Side-chain edits in a minibinder against a Pseudonocardia cupin

An aspartate stood out among the hydrophobic residues of one helix in the target, a cupin domain-containing protein from Pseudonocardia. Together with nearby strands and loops rich in glycine and proline, this helical surface formed the site for a 70-residue minibinder. Every structure and binding outcome below was computed, and none came from experiment.

Target sequence: MIRTGLDEITVLATSSQTGGALFAMQIRMPPGGGPPVMHRHDPGEVYYVQSGEFTFYIGGADDPDRRRVTARAGDAVPLAGRTPHTVRNESSEDAVAFVVHAPGAPMEGFLRAVAALEGRPGIDEVLVVAERNGIELLGPIP

Starting binder: RRFFDADDFVSNPEFRDAFREFLRLYREARRRGDPDPAPYILEPFSEPARRFIQYLFRYFFFGDPPPLLQ

Folding the sequences together gives this model.
């Protein structure tokens, strides 16, 4: 179990278990959960929604094709690598999804490094963790 | 949503612009090799903008909600 923000992450398959190819997890976002910051990274990812409702913000501020997508149980949402995005739970109920990242190491490394931070780390400490794991923080949701 | 739905924080262009500018300056300082640039970058920002950025990161990483806005 990894906690980040309000969210709970259960690791289902590590990067090493798939020879580096995949990192698989389940995420539970309570109401108001999900990163409030647009971000980008080289791996692609797919959400398969198991319950509740997720809101995906896809595309950066200058992207004329940027979109907001709501997904519910049974929906799959692919996100290509290097696509600016974030995923939120803007509903009043818990949202749960199966999520895969390919290749696995950047997101697994980021989540494990955040979980290993102790005490009350400052802004510099958390941003260095993102930088070291190839997670670019881009700004507010457009 | 209530986390960012307070009129002063979510809809305020100053806070959104400050966050974008903070990230730009932070990235530049890190490229120059500055190990701890965040306090210096935040110093010239307005107090509300500094608080917004600090609370956003605390919320993002640790789930600490900002104080309720009146």
């Amino acid at each position: 179990m990894i906690r980040t923000g309000l969210d709970e992450i259960t690791v289902l398959a590590t990067s090493s278990q798939t020879g580096g190819a995949l990192f698989a997890m389940q995420i539970r976002m309570p109401p108001g959960g999900g990163p409030p910051v647009m971000h980008r990274h080289d791996p692609g990812e797919v959400y398969y929604v198991q319950s509740g409702e997720f809101t995906f913000y896809i595309g950066g501020a200058d992207d004329p094709d940027r979109r907001r997508v709501t997904a519910r149980a049974g929906d799959a949402v692919p996100l290509a690598g290097r696509t600016p995005h974030t995923v939120r739970n803007e509903s009043s109920e818990d949202a749960v999804a199966f999520v895969v990242h390919a290749p696995g190491a950047p997101m697994e490394g980021f989540l494990r490094a955040v979980a290993a931070l102790e005490g009350r780390p400052g802004i510099d400490e958390v941003l260095v963790v993102a930088e070291r794991n190839g997670i670019e923080l881009l700004g507010p949701i457009p | 949503r209530r986390f960012f739905d307070a009129d002063d924080f979510v809809s305020n262009p100053e806070f959104r612009d400050a966050f974008r500018e903070f990230l730009r300056l932070y990235r530049e300082a890190r490229r120059r090799g500055d190990p701890d640039p965040a306090p210096y970058i935040l110093e010239p920002f307005s107090e509300p903008a500094r608080r917004f950025i600090q609370y956003l990161f605390r919320y993002f990483f640790f789930g600490d909600p900002p104080p309720l806005l009146q």

Each mutant was made from the current lead, initially the starting binder, and compared with it. Edits were carried forward only when the mutant improved on that lead.

1. A6L/Y26W changed binder Ala6, which had no stable target contact, and Tyr26, which hydrogen-bonded to target Asp124 and lay against Leu127. The predicted effect on binding was favorable, and the mutant became the current lead. Trp26 kept both interactions and also reached target Val128 and Glu131, while the new leucine found no steady partner. The larger ring probably covered the target helix better, although the edits were not tested separately.

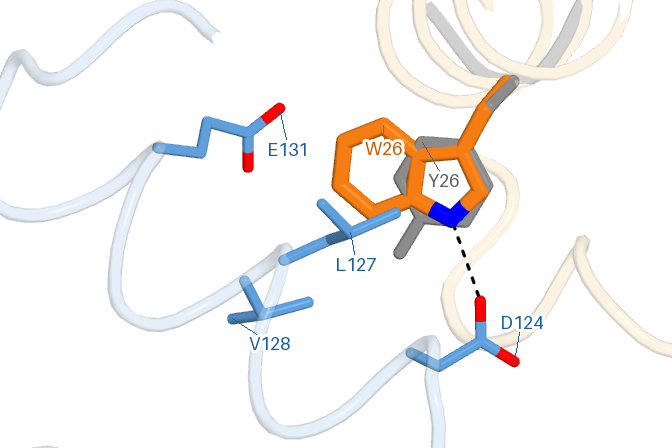
Y26W beside target Asp124, Leu127, Val128 and Glu131, with the old side chain gray, the new one orange and the target residues blue. The close-ups each come from a single predicted structure, whose polar contacts are dashed; the description keeps to bonds found in a majority of the models.

2. W26V replaced the binder ring that spanned target Asp124, Leu127, Val128 and Glu131. Introducing it was predicted to lower binding sharply. Val26 touched only Leu127, and binder Phe22 and Leu23 also lost some packing. Valine has no side-chain hydrogen-bond donor and was presumably too short to cover the helix.

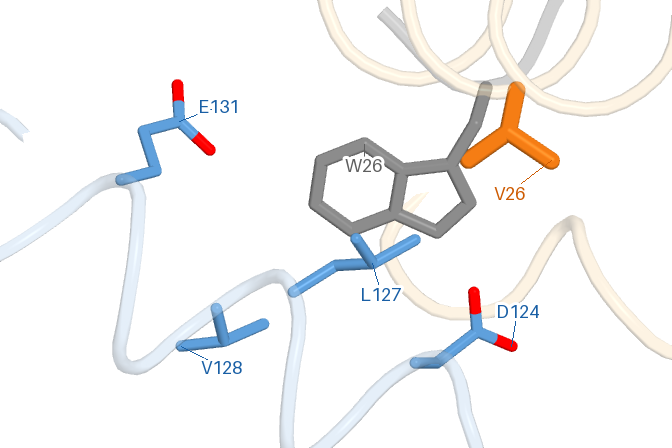
W26V with target Asp124, Leu127, Val128 and Glu131.

3. W26Y/Y59M altered the same tryptophan and binder Tyr59, which rested on target Leu6 and Pro36 and hydrogen-bonded to the Gly32 backbone. In the prediction, this mutant greatly underperformed the current lead. Tyr26 retained only target Leu127, and Met59 only target Leu6. Reduced aromatic coverage at either position could have contributed.

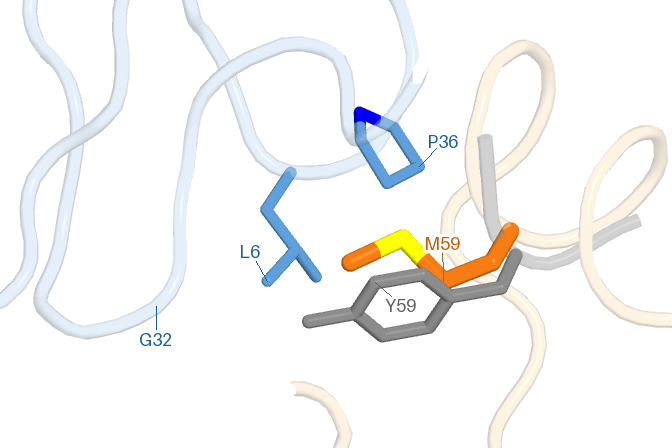
Y59M with target Leu6, Gly32 and Pro36.

4. D36S changed an aspartate in a binder loop close to target Asp124. Its effect on modelled binding was favorable, and the edit joined the current lead. Ser36 only grazed Asp124, so the gain probably came from removing repulsion between neighboring negative charges.

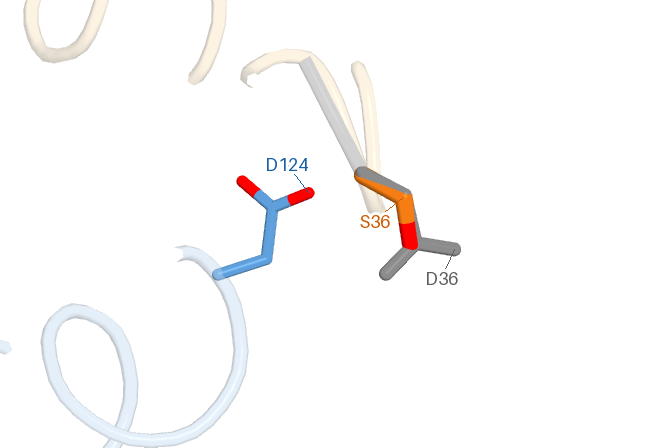
D36S with target Asp124.

5. V10L/F57L changed binder Val10, which lacked a steady target partner, and Phe57, which sat against target Ile123 and Leu127. Introducing the pair was predicted to raise binding, and both edits were kept. Leu10 made no lasting contact, and Leu57 held the same partners as the ring. Nearby, binder Phe60, Phe61 and Phe62 gained target Phe110, Leu137 and Leu117, respectively. The smaller residue at 57 may have let their helix settle more closely, but neither edit was isolated.

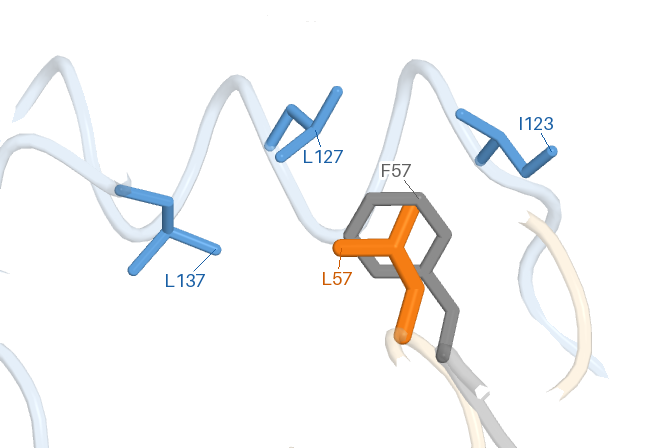
F57L with target Ile123, Leu127 and Leu137.

6. F61V replaced a binder residue that nestled among target Phe110, Val114, Val126 and Leu137 and shared a backbone hydrogen bond with Gly5. The mutant underperformed the current lead in predicted binding. Val61 preserved that bond but lost Phe110 and Leu137, suggesting that it left the hydrophobic pocket partly empty.

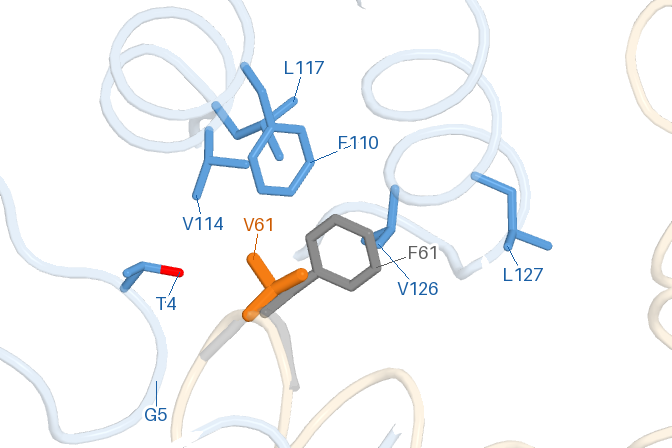
F61V with target Gly5, Phe110, Val114 and Val126.

7. R27K/F62V changed binder Arg27, which hydrogen-bonded to the backbone of target Leu137, and binder Phe62, which touched target Leu117, Pro121 and Val126. The computed effect on binding was detrimental. Lys27 kept the bond and added a salt bridge to target Glu136. Val62 retained only Pro121, and binder Phe61 lost its bond to target Gly5. Removing the ring may have outweighed the new salt bridge, though either edit could have been responsible.

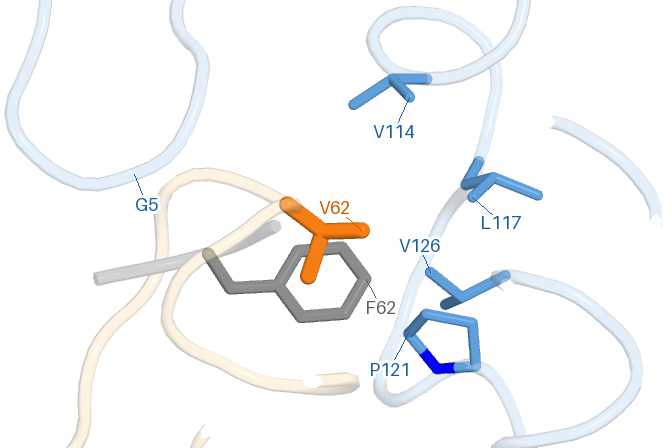
F62V with target Gly5, Leu117, Pro121 and Val126.

8. A38Y/P39R changed binder Ala38, which touched target Ile123 and bonded through its backbone to Asp124, and binder Pro39, which merely brushed Asp124. Introducing these edits was predicted to lower binding. Tyr38 lay against target Ile123, Asp124 and Leu127, while Arg39 had no stable partner. Binder residues 26 and 38 both lost their hydrogen bonds to Asp124, perhaps because the tyrosine crowded it or because removing proline altered the local backbone.

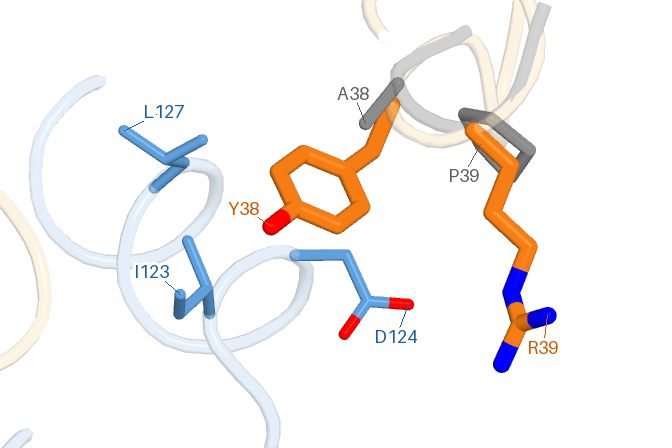
A38Y/P39R with target Ile123, Asp124 and Leu127.

9. F19M/A38I replaced binder Phe19, which covered target Val37, Gly139 and Pro140, and the alanine beside target Ile123 and Asp124. This mutant fell far short of the current lead in modelled binding. Met19 kept only Pro140. Ile38 still touched both its neighbors, but the hydrogen bonds from binder residues 26 and 38 to Asp124 again disappeared. The recurrence suggested limited room at 38, although the methionine may have added to the cost.

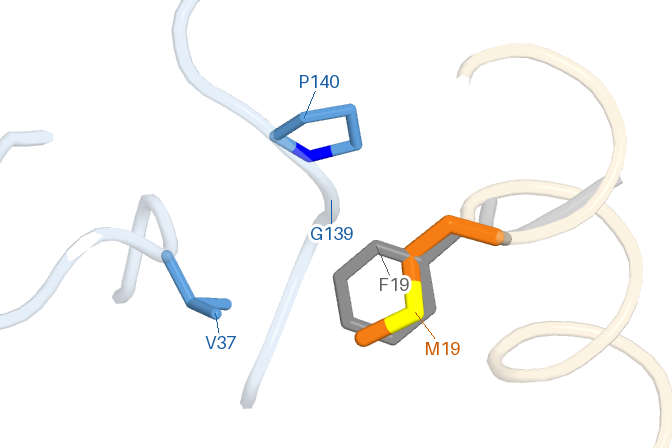
F19M with target Val37, Gly139 and Pro140.

10. R16M/P37A changed binder Arg16, which lay on target Pro140 and hydrogen-bonded to the Ile141 backbone, and binder Pro37, which skimmed target Asp124. The predicted effect on binding was strongly detrimental. Met16 stayed on Pro140 without the hydrogen bond, Ala37 gained a backbone bond to Asp124, and binder Trp26 and Arg30 lost packing against target Glu131. Losing either the arginine's donor group or the proline's rigidity was a plausible cause.

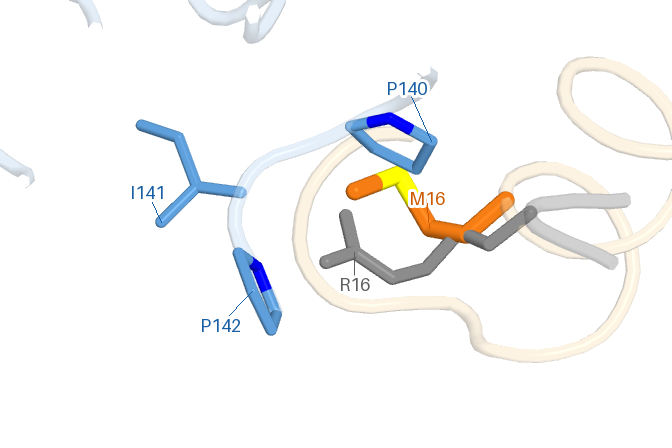
R16M with target Pro140, Ile141 and Pro142.

11. F61L exchanged the binder ring lodged among target Phe110, Val114, Val126 and Leu137. Introducing leucine was predicted to lower binding greatly. Like valine, it kept target Val114, Val126 and the Gly5 bond but missed Phe110 and Leu137, so hydrophobicity alone seemed insufficient. The contacts did not explain why leucine fared worse than valine.

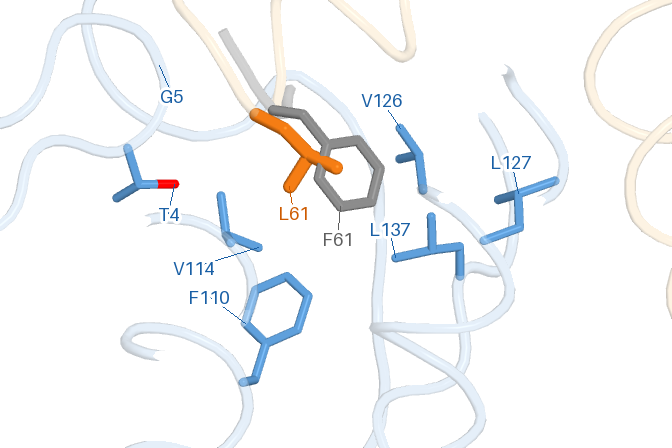
F61L with target Gly5, Phe110, Val114, Val126 and Leu137.

12. F62P replaced the binder ring resting on target Leu117, Pro121 and Val126. The mutant was computed to underperform the current lead by a wide margin. Pro62 touched target Val114 instead, binder Phe61 lost target Gly5 and Leu137, and binder Arg58 lost its bond to the Pro121 backbone. Proline lacks an amide hydrogen and restricts the backbone, so it probably distorted this end of the helix.

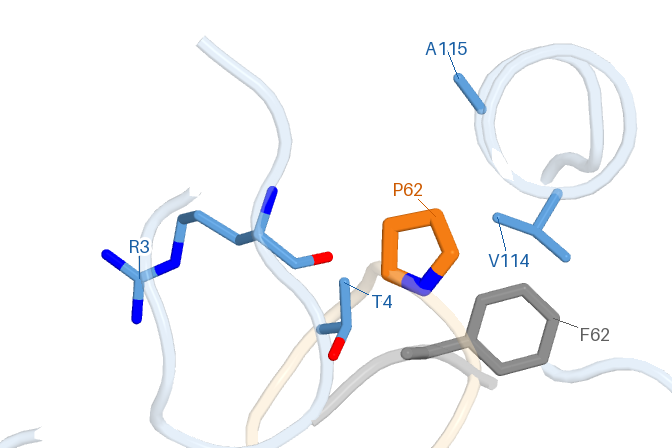
F62P with target Arg3, Thr4, Val114 and Ala115, the old binder being superimposed on the new pose.

13. Y59W changed the binder tyrosine that contacted target Leu6, Pro36 and the Gly32 backbone. Its effect on predicted binding was roughly neutral, and it was not kept. Trp59 retained only Pro36, and binder Phe61 lost its bond to target Gly5. However, binder Phe60 gained target His39, and Phe61 gained target Leu127 and Ala130. The added packing may have offset the lost hydrogen bonds.

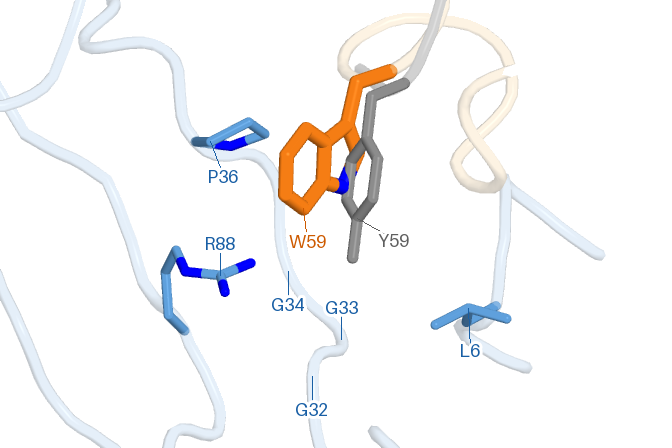
Y59W with target Leu6, Gly32, Pro36 and Arg88.

14. L56M/F62Y changed binder Leu56, next to target Pro36, and binder Phe62, next to target Leu117, Pro121 and Val126. Introducing both was predicted to leave binding about intact, and the current lead stayed. Met56 shifted to target Val37, and binder Tyr59 gained target Pro35 and a hydrogen bond to Arg88. As with valine, Tyr62 touched only Pro121 and the neighboring Gly5 bond was lost, so those losses alone could not explain the different outcomes. The retained ring or the gains elsewhere may have compensated.

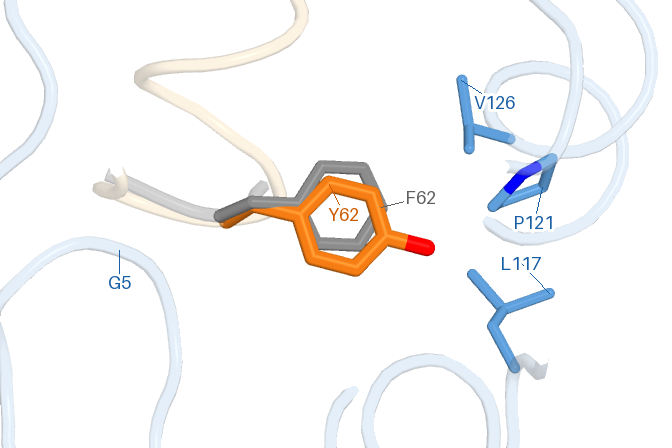
F62Y with target Gly5, Leu117, Pro121 and Val126.

15. F19M/F61W replaced binder Phe19, on target Val37, Gly139 and Pro140, and binder Phe61, in the pocket beside target Phe110. The mutant underperformed the current lead in computed binding. This time Met19 kept the ring's partners. Trp61 held target Gly5 and Phe110 and reached Pro35, but lost Val114, Val126 and Leu137, while binder Tyr59 lost target Gly32 and Pro36. Tryptophan may have been too large for the pocket, though its effect was not isolated.

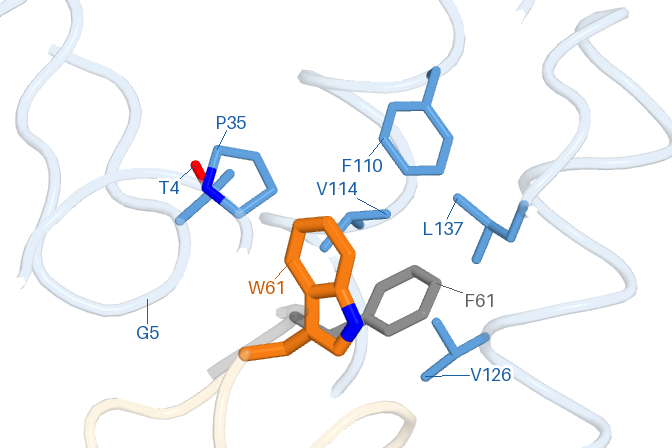
F61W with target Pro35, Phe110, Val114, Val126 and Leu137.

16. Y59R/F62P changed the binder tyrosine at target Leu6, Gly32 and Pro36 and the phenylalanine at target Leu117, Pro121 and Val126. The modelled effect on binding was severely detrimental. Arg59 kept Gly32 and Pro36 but brought a positive charge near target Arg88, and Pro62 again touched only target Val114. Proline alone had already produced a large predicted loss, so any further cost from repulsion remained uncertain.

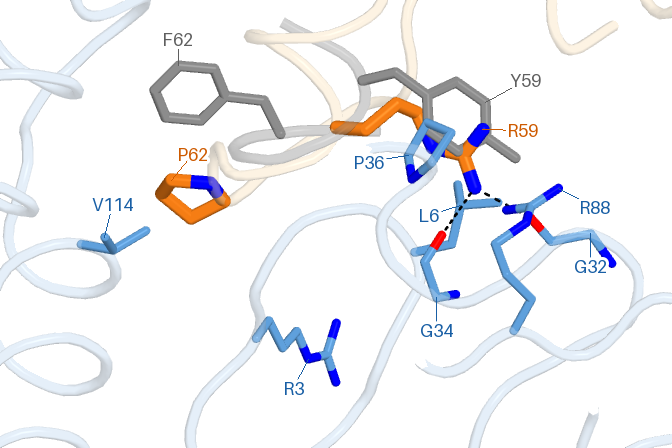
Y59R/F62P with target Leu6, Gly32, Pro36, Arg88 and Val114.

The best design overall was mutant 5, which carried A6L/V10L/Y26W/D36S/F57L. It was predicted to bind far better than the starting binder, and its interface was modelled with confidence.

Final binder: RRFFDLDDFLSNPEFRDAFREFLRLWREARRRGDPSPAPYILEPFSEPARRFIQYLLRYFFFGDPPPLLQ

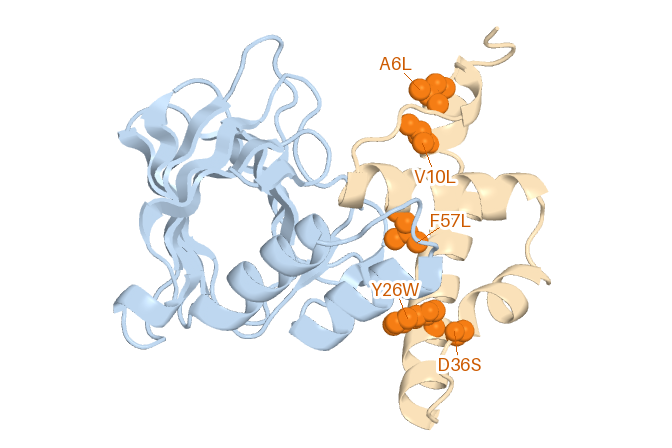
The final complex, with the target pale blue, the binder pale orange and the side chains that differ from the start as orange spheres.

The predictions favored a binder with an aromatic cluster at positions 59 to 62. Phenylalanine suited position 61 best, spanning target Phe110, Val114, Val126 and Leu137, while the unedited binder Phe60 covered target Pro35 to Val37. Other rings were tolerated at 59 and, alongside L56M, at 62. Leucine sufficed at binder position 57, against target Ile123 and Leu127.

Around target Asp124, the predictions favored a large hydrogen-bonding ring at binder position 26, a neutral residue at 36 and a small one at 38. They also supported keeping binder Arg16, Phe19 and Arg27 along target Leu137 to Ile141, although that evidence came only from paired edits. The changes to avoid in the binder were a negative charge beside target Asp124, valine at 26, aliphatic residues at 61, proline at 62 and, less certainly, bulk at 38 or tryptophan at 61.